The antibody fragment described here covered a mixed surface of 8-oxo-dGTP diphosphatase from Streptococcus: a helix bearing both charged and aliphatic side chains, the loop leading into it, neighbouring strands with exposed aromatic rings, and the tail of the chain.

Target sequence: MSKNHFKLYAAVFPIIQDQNGNILLHRRQNTGYMDGFWDLAGTGHIDPNETATEALIRECQEELGIEIQAEALELIHTVHRTGQEDDFPYIYLYFKVSDFNGKPQIMEEKKNAELVWFAPDHLPDLMIEDRKIAILKALAGTIYQEWRT

Starting heavy-chain and light-chain variable domains: VH: DVQLQESGPSLVKPSQTLSLTCSVTGDLRPYDDVSWIRKFPGNRLEYMGYVVYNGGAYYNPSLKSRISITRDTSKNQYYLDLNSVTTEDTATYYCANLNFDYWGQGTLVTVSA VL: DIVLTQSPATLSVTPGNSVSLSCRASQSTSDSRHWYQQKSHESPRLLIKAADIKASGIPSRFSGSGSGTDFTLSINSVETEDFGMYFCQQLRNTLITFGGGTKLEIK

Modelled complex:
């Protein structure tokens, strides 16, 4: 009974902010993709039988060791990406995280070199550009983008 | 307040090495990077390369064989060396951070015999 | 490599009129399209980041739009202080590319 509808992957991206609005970023290492670059921490794919908020809560626990209640999550930006070299289109879901328990720390030291808070108007220079663009759009109030890459 | 300022010779002879210094006053953020950009007489901009805060350098492929960008964190200075220059390297040279929200005022370098 | 083509190369305008400057990429990317103004004897100044977000302190008459391959900088009611060069720029992977520029001059 398989329908041949278009399919895409989905991934979640937490924008975790402190009391001053600084954004939590990590420096990637040993991942095989954009190593040495700053990226959002706690990101990942949505697993089978998982909602987007469940995936984000799981990823943040696994990567950062923090606990997030679903009520602290707000979807603020979505990107539909298509035409990609990797042959698979994506929906990227960006959630603002307004509250969490615990202190963020590197739980996957092999893949994460540093974990640092950055002011949103002074994001690091060596950051994944598409991620930087999405963060800037999200904070400016843009709720949806399409990228044909 | 962050200020960047380029310094070095205004005239260089062909086949020589062009050496410029970018001096930074004020506090660059700990993870900011410095890049070099040049503007040719026809107003075309060309990025030349950048050096990251941990010392790694990345160069425009068209310049890779001739260019070196380095830093001295104790002096808060960044250096551009461009080897084997020709008259086609005559340009105004700028340093800026990689996000291009801080630019130096630029220095004109003429390559002439 | 991505080529950024700016058009027109020169745009003559009477102050008070509105203009649009084009930046076209050879390949579609994210909204990595930043706009800079460079007046005579000055360093470039960031106007628009991420296609449509005005930088701090930029007058409301400036705006950016577009996506994919085609991006536009609009100046509503050009003022005499707006004359100069305008550049678009993008970052893809580790490569920074500037457009050839548009000269905005008095008609």

Every structure was computed, and every statement about binding was inferred from those models rather than measured. Residues are numbered sequentially along each chain, not by an antibody convention. Binder residues are marked heavy-chain or light-chain, and unmarked residues belong to the target. Each variant was made from the best design so far, called the template.

The first variant combined heavy-chain N99S in CDR-H3 with light-chain S30N in CDR-L1. Heavy-chain Asn99 had lain against Asp125 and hydrogen-bonded to it, while light-chain Ser30 had rested on Trp147. Owing to these swaps, the complex was predicted to strengthen, and both entered the template.

The new serine touched Pro124 and Asp125 and bonded to the backbone of the latter. The new asparagine kept the Trp147 contact and reached Asp130 with a hydrogen bond. Each polar side chain may have been a better length for its site, but their contributions could not be separated.

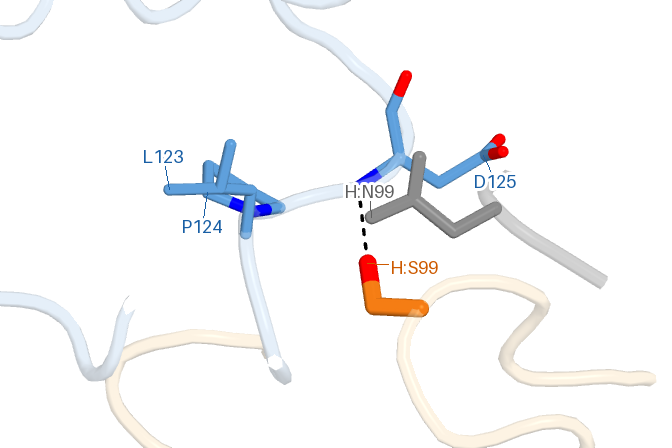
Heavy-chain N99S beside Leu123, Pro124 and Asp125, with the old binder laid onto the new pose, the old side chain gray, the new one orange and target residues blue. Only one of the repeated predictions is pictured each time, with dashes for its possible hydrogen bonds; the discussion ignores those that don't recur across predictions.

Consider heavy-chain L98G with light-chain D31N. The leucine, in CDR-H3, had leaned on Asp125, and the aspartate, in CDR-L1, had formed a salt bridge with Lys137 and a hydrogen bond with Gln145. Relative to the template, predicted affinity was greatly lowered, and the pair was dropped.

The variant could not be placed reliably on the target, so its contacts were unknown. Glycine removes bulk and makes a loop more flexible, while asparagine lacks the charge that attracts a lysine. Either change could have been costly.

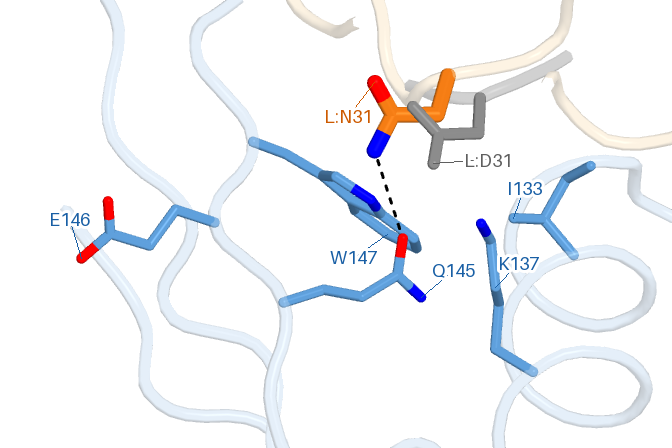
Light-chain D31N with Ile133, Lys137, Gln145, Glu146 and Trp147.

Heavy-chain Y31R, in CDR-H1, came with the reversion heavy-chain S99N. The tyrosine had touched Phe118, His122 and Pro124 and bonded to the His122 backbone, while the serine had held the Asp125 backbone. The bottom line on this pair was poorer predicted binding, and the template stood.

The arginine lay against Trp38, formed a salt bridge with Glu114 and bonded to Arg27 through its backbone. However, the salt bridges from heavy-chain Arg29 to Glu114 and from heavy-chain Asp32 to Arg27 disappeared, and the restored asparagine only grazed the target loop. A new salt bridge may bring little when it takes a neighbour's partner.

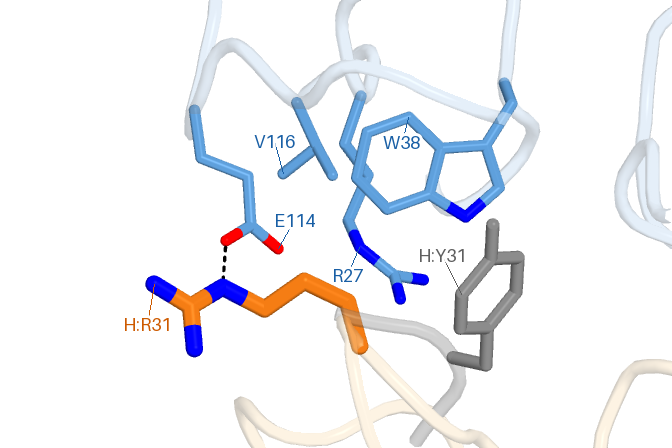
Heavy-chain Y31R near Arg27, Trp38, Glu114 and Val116, with the old binder laid onto the new pose.

Light-chain L91S changed a CDR-L3 leucine that had pressed against Glu129, on the target helix. When this swap was introduced, the models showed tighter binding, and it was carried forward.

The serine hydrogen-bonded to Glu129, and a hydroxyl probably suited that carboxylate better than a hydrocarbon had. The binder also shifted: heavy-chain Tyr31 gained contact with Trp38 and a hydrogen bond to Glu114, while heavy-chain Arg29 left Glu114 for His122. The gain belonged to this one swap, though part of it may have arisen far from the altered residue.

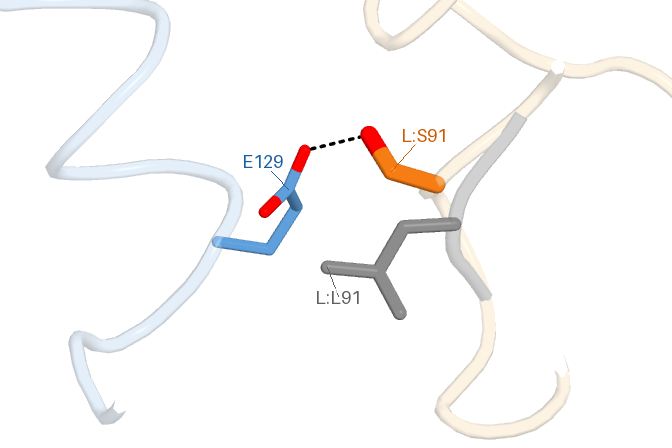
Light-chain L91S beside Glu129, with the old binder laid onto the new pose.

Heavy-chain D33H replaced a CDR-H1 aspartate whose backbone had bonded to Asp125 and whose negative charge had sat close to that same acid. For the D33H variant, the computed strength of binding persisted at about the same level, so the template kept its aspartate.

Histidine preserved the backbone bond and removed the like-charge pairing, and heavy-chain Ser99 gained a backbone bond to Asp125. Relieving this repulsion was apparently not enough, or the bulkier ring carried an offsetting cost.

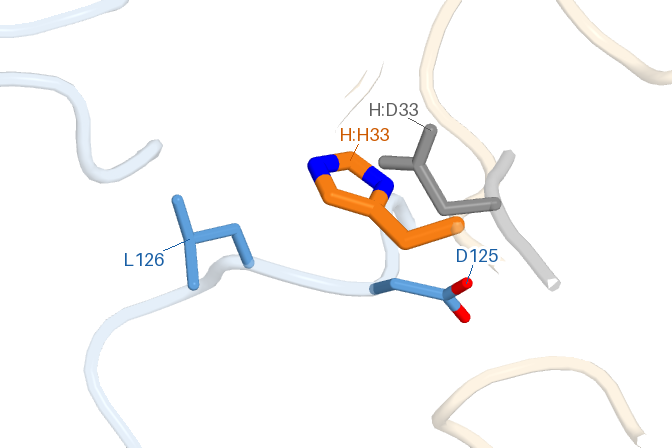
Heavy-chain D33H next to Asp125 and Leu126.

Light-chain I53M altered a CDR-L2 isoleucine that had nestled against Leu136, Lys137 and Ala140. Owing to this swap, the modelled complex weakened, and the isoleucine stayed.

Methionine touched only Leu136. Both side chains are hydrophobic, so shape probably mattered: the branched isoleucine spanned adjacent turns of the helix, which the more flexible methionine failed to do.

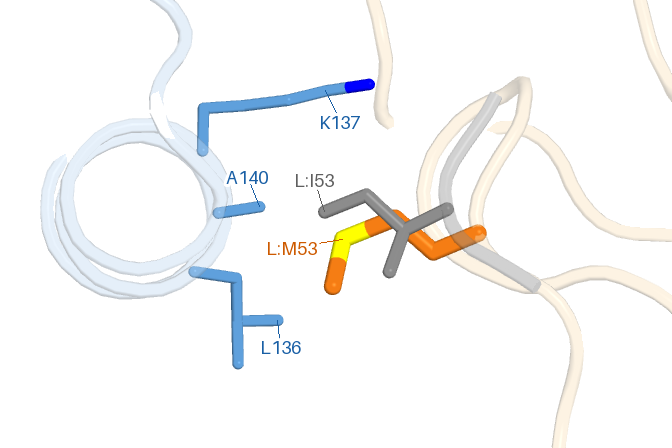
Light-chain I53M against Leu136, Lys137 and Ala140.

Consider next light-chain S32F with light-chain I53V. The CDR-L1 serine had hydrogen-bonded to Glu129 and touched Ile133, and the isoleucine had covered its patch farther along the helix. Against the template, expected affinity was sharply lowered, and neither swap was kept.

The phenylalanine lay against Asp130, Ile133 and Trp147 but offered Glu129 no hydrogen bond, and the shorter valine reached only Ala140. The added aromatic contact seemingly could not repay these losses, though the blame could not be divided between the swaps.

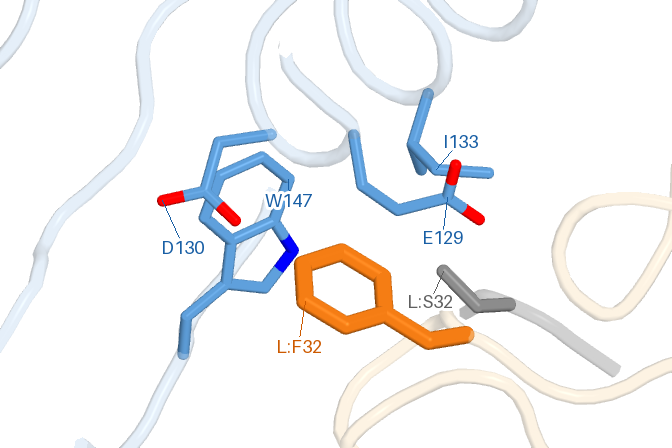
Light-chain S32F among Glu129, Asp130, Ile133 and Trp147.

Light-chain N30F and D31Y placed aromatic rings side by side in CDR-L1. In the template, the asparagine had touched Trp147 and Arg148 and bonded to the Arg148 backbone, while the aspartate had rested on Lys137. The bottom line here was far poorer predicted binding, and the template was unchanged.

No trustworthy arrangement of the complex emerged. The rings may have crowded the interface, and they also removed a hydrogen-bonding amide and a negative charge near the lysine.

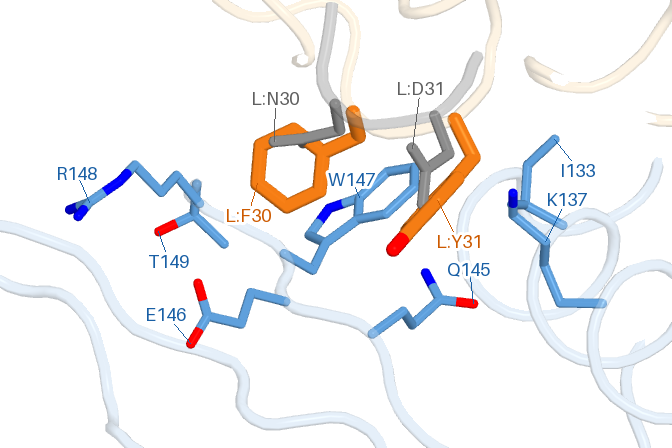
Light-chain D31Y and N30F laid onto the earlier design's pose, near Ile133, Lys137 and the stretch from Gln145 to Thr149.

Light-chain N30D and I53T changed the asparagine that had held the Arg148 backbone and the isoleucine that had covered Leu136, Lys137 and Ala140. With these swaps introduced, the prediction was much looser binding, and both were discarded.

The models left the binder's position uncertain. Aspartate resembles asparagine in shape, but its side chain cannot ordinarily donate a hydrogen bond, and threonine brings a hydroxyl to a largely hydrophobic patch. Either mismatch might have contributed.

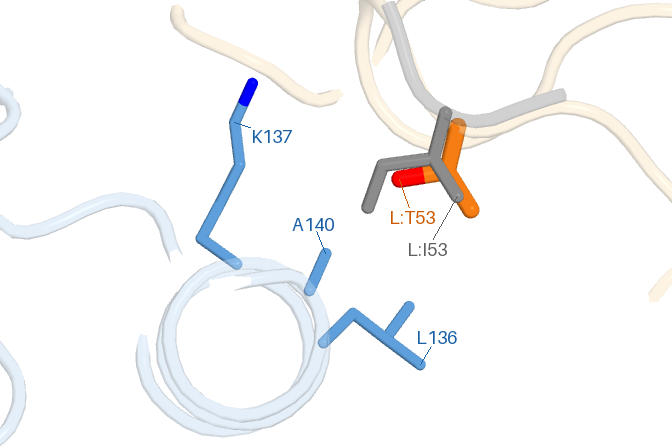
Light-chain I53T laid onto the earlier design's pose, beside Leu136, Lys137 and Ala140.

Heavy-chain Y31K was paired with light-chain N30F. The tyrosine had by now settled against Trp38, Glu114, Val116 and Phe118, bonding to Glu114, and the asparagine had lain along Trp147 and Arg148. For this variant, the computed strength of binding shrank greatly, and the template was retained.

There was no dependable structure from which to read new contacts. Lysine could in principle pair with Glu114, but it lacks a broad ring to lay against the surrounding residues. Light-chain N30F had also appeared in an earlier steep decline, so the lysine could not be blamed alone.

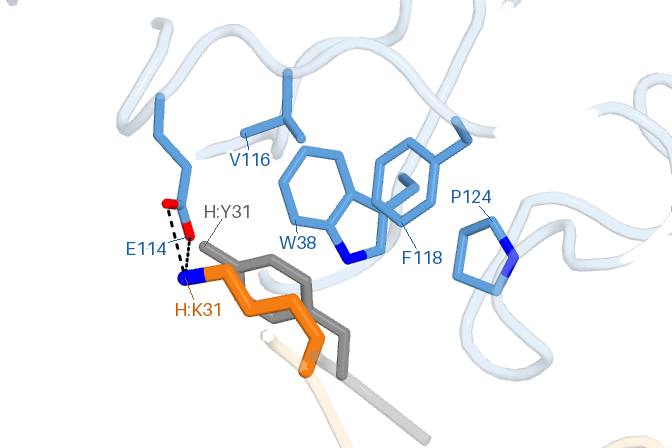
Heavy-chain Y31K with Trp38, Glu114, Val116, Phe118 and Pro124.

Heavy-chain Y53R, in CDR-H2, came with light-chain N30Y. The old tyrosine had hydrogen-bonded to Arg27, and the asparagine to the Arg148 backbone. Owing to the pair, the complex was predicted to weaken severely, and it was set aside.

The arginine found no lasting partner, perhaps because Arg27 repelled it. Light-chain Tyr30 kept the contacts with Trp147 and Arg148 and bonded to the backbones of Arg148 and Thr149, although light-chain Arg92 lost its own bond to Arg148. A ring could therefore fit at light-chain position 30, and the damage may have come from the bonds lost elsewhere.

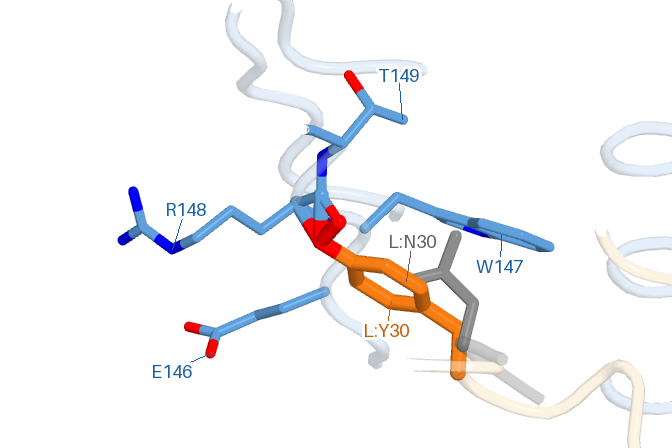
Light-chain N30Y alongside Glu146, Trp147, Arg148 and Thr149.

Consider heavy-chain L98I with light-chain S32R. The leucine had contacted Asp125, and the serine had sat against Glu129 and Ile133, bonded to the glutamate. Compared with the template, modelled affinity was lowered by a wide margin, and neither swap survived.

The binding geometry was too uncertain to interpret. An arginine near a glutamate looks attractive on paper, but it may have been too long for a site that serine already reached. Moving the leucine's branch closer to the backbone could also have disturbed CDR-H3.

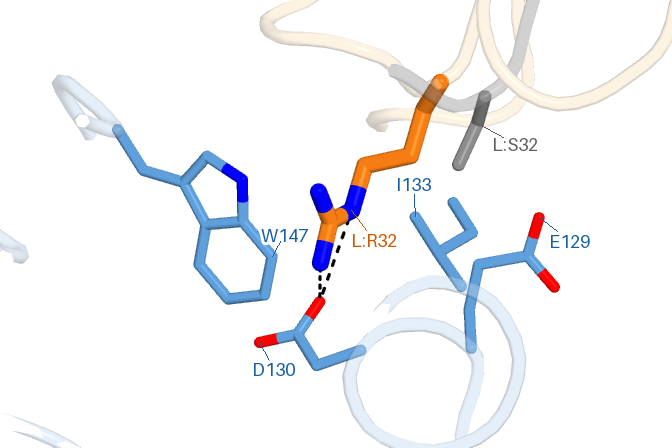
Light-chain S32R with Glu129, Asp130, Ile133 and Trp147.

Heavy-chain D33T and V52I both faced the target loop. The aspartate had made its backbone bond to Asp125 despite their like charges, and the CDR-H2 valine had touched Leu126. Once these swaps were introduced, the models indicated tighter binding, and the variant became the template.

Threonine kept the backbone bond and joined the new isoleucine against Leu126. Heavy-chain Asn97 and Ser99 gained hydrogen bonds to Asp125, although heavy-chain Asp101 now lay near that acid. Since histidine had removed the same charge without benefit, better packing around Leu126 was a plausible contributor, but neither swap was tested alone.

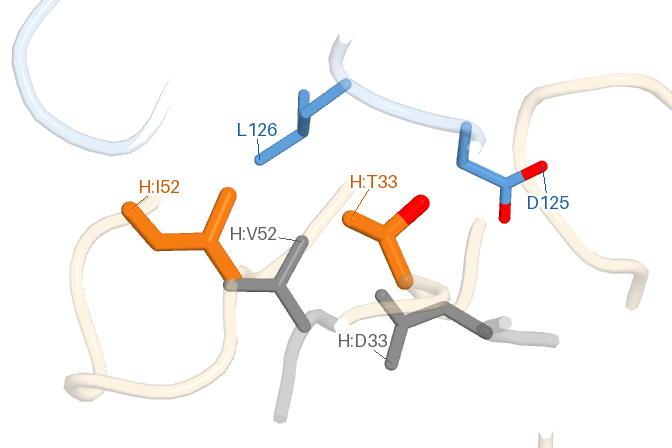
Heavy-chain D33T and V52I beside Asp125 and Leu126.

Heavy-chain D32S was combined with light-chain S32G. The CDR-H1 aspartate had pressed against the like-charged Asp125, and the serine had bonded to Glu129. For this variant, the expected strength of binding shrank, and both swaps were left behind.

Heavy-chain Ser32 merely brushed Asp125, the glycine hardly met the target, and heavy-chain Ser99 lost its backbone bond to Asp125. The missing contacts probably outweighed any relief from repulsion.

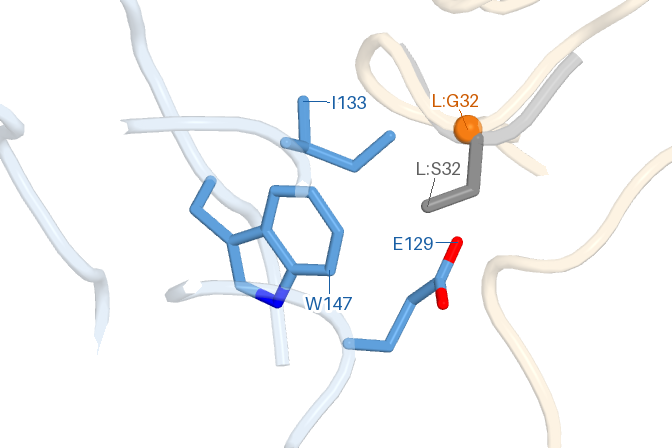
Light-chain S32G near Glu129, Ile133 and Trp147.

Heavy-chain Y31N came with light-chain A50L in CDR-L2. The tyrosine had rested on Trp38 and bonded to Glu114, and the alanine's backbone had bonded to Lys137. The bottom line on these swaps was much poorer predicted binding, and the template stood.

The models gave no convincing placement, so contacts could not explain the result. Asparagine may have been too short to replace the tyrosine, or leucine too bulky where the backbone approached Lys137.

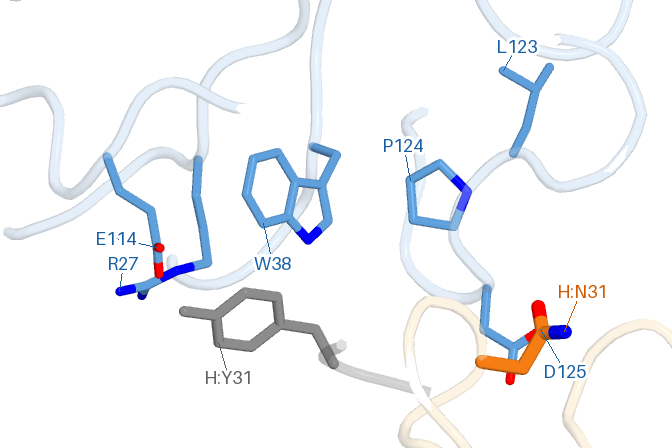
Heavy-chain Y31N laid onto the earlier design's pose, with Arg27, Trp38, Glu114, Leu123, Pro124 and Asp125.

The best design overall carried heavy-chain D33T, V52I and N99S together with light-chain S30N and L91S. It was predicted to bind far better than the starting antibody, and its interface was modelled with confidence.

Final sequences: VH: DVQLQESGPSLVKPSQTLSLTCSVTGDLRPYDTVSWIRKFPGNRLEYMGYVIYNGGAYYNPSLKSRISITRDTSKNQYYLDLNSVTTEDTATYYCANLSFDYWGQGTLVTVSA VL: DIVLTQSPATLSVTPGNSVSLSCRASQSTNDSRHWYQQKSHESPRLLIKAADIKASGIPSRFSGSGSGTDFTLSINSVETEDFGMYFCQQSRNTLITFGGGTKLEIK

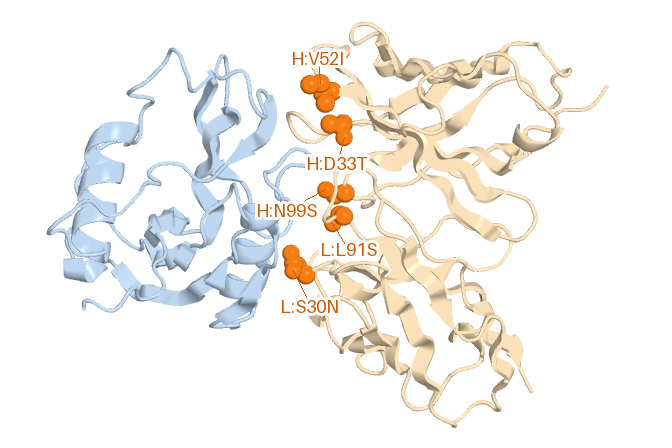
The whole final complex, with the target pale blue, the binder pale orange and the side chains that differ from the start as orange spheres.

Taken together, the predictions favored small hydrogen-bonding side chains facing the target acids Asp125 and Glu129. Heavy-chain Asn97 and Ser99, helped by nearby backbone groups and a salt bridge from heavy-chain Arg29, surrounded Asp125, while light-chain Ser32 and Ser91 engaged Glu129. Branched side chains suited the hydrophobic spots, with heavy-chain Thr33 and Ile52 on Leu126 and light-chain Ile53 across Leu136, Lys137 and Ala140. The preferred design also kept light-chain Asp31 and Asp52 paired with Lys137, light-chain Asn30 on Trp147 and Arg148, heavy-chain Tyr31 on Trp38 and Glu114, and heavy-chain Tyr53 bonded to Arg27.

The predictions disfavored replacing light-chain Ile53, even with another hydrophobic residue. They also went against variants that enlarged or removed the side chain of light-chain Ser32, put rings at light-chain positions 30 and 31, altered heavy-chain Leu98, or gave up heavy-chain Tyr31 or Tyr53. Those latter warnings came from paired swaps, so they apply more firmly to the combinations than to any single position.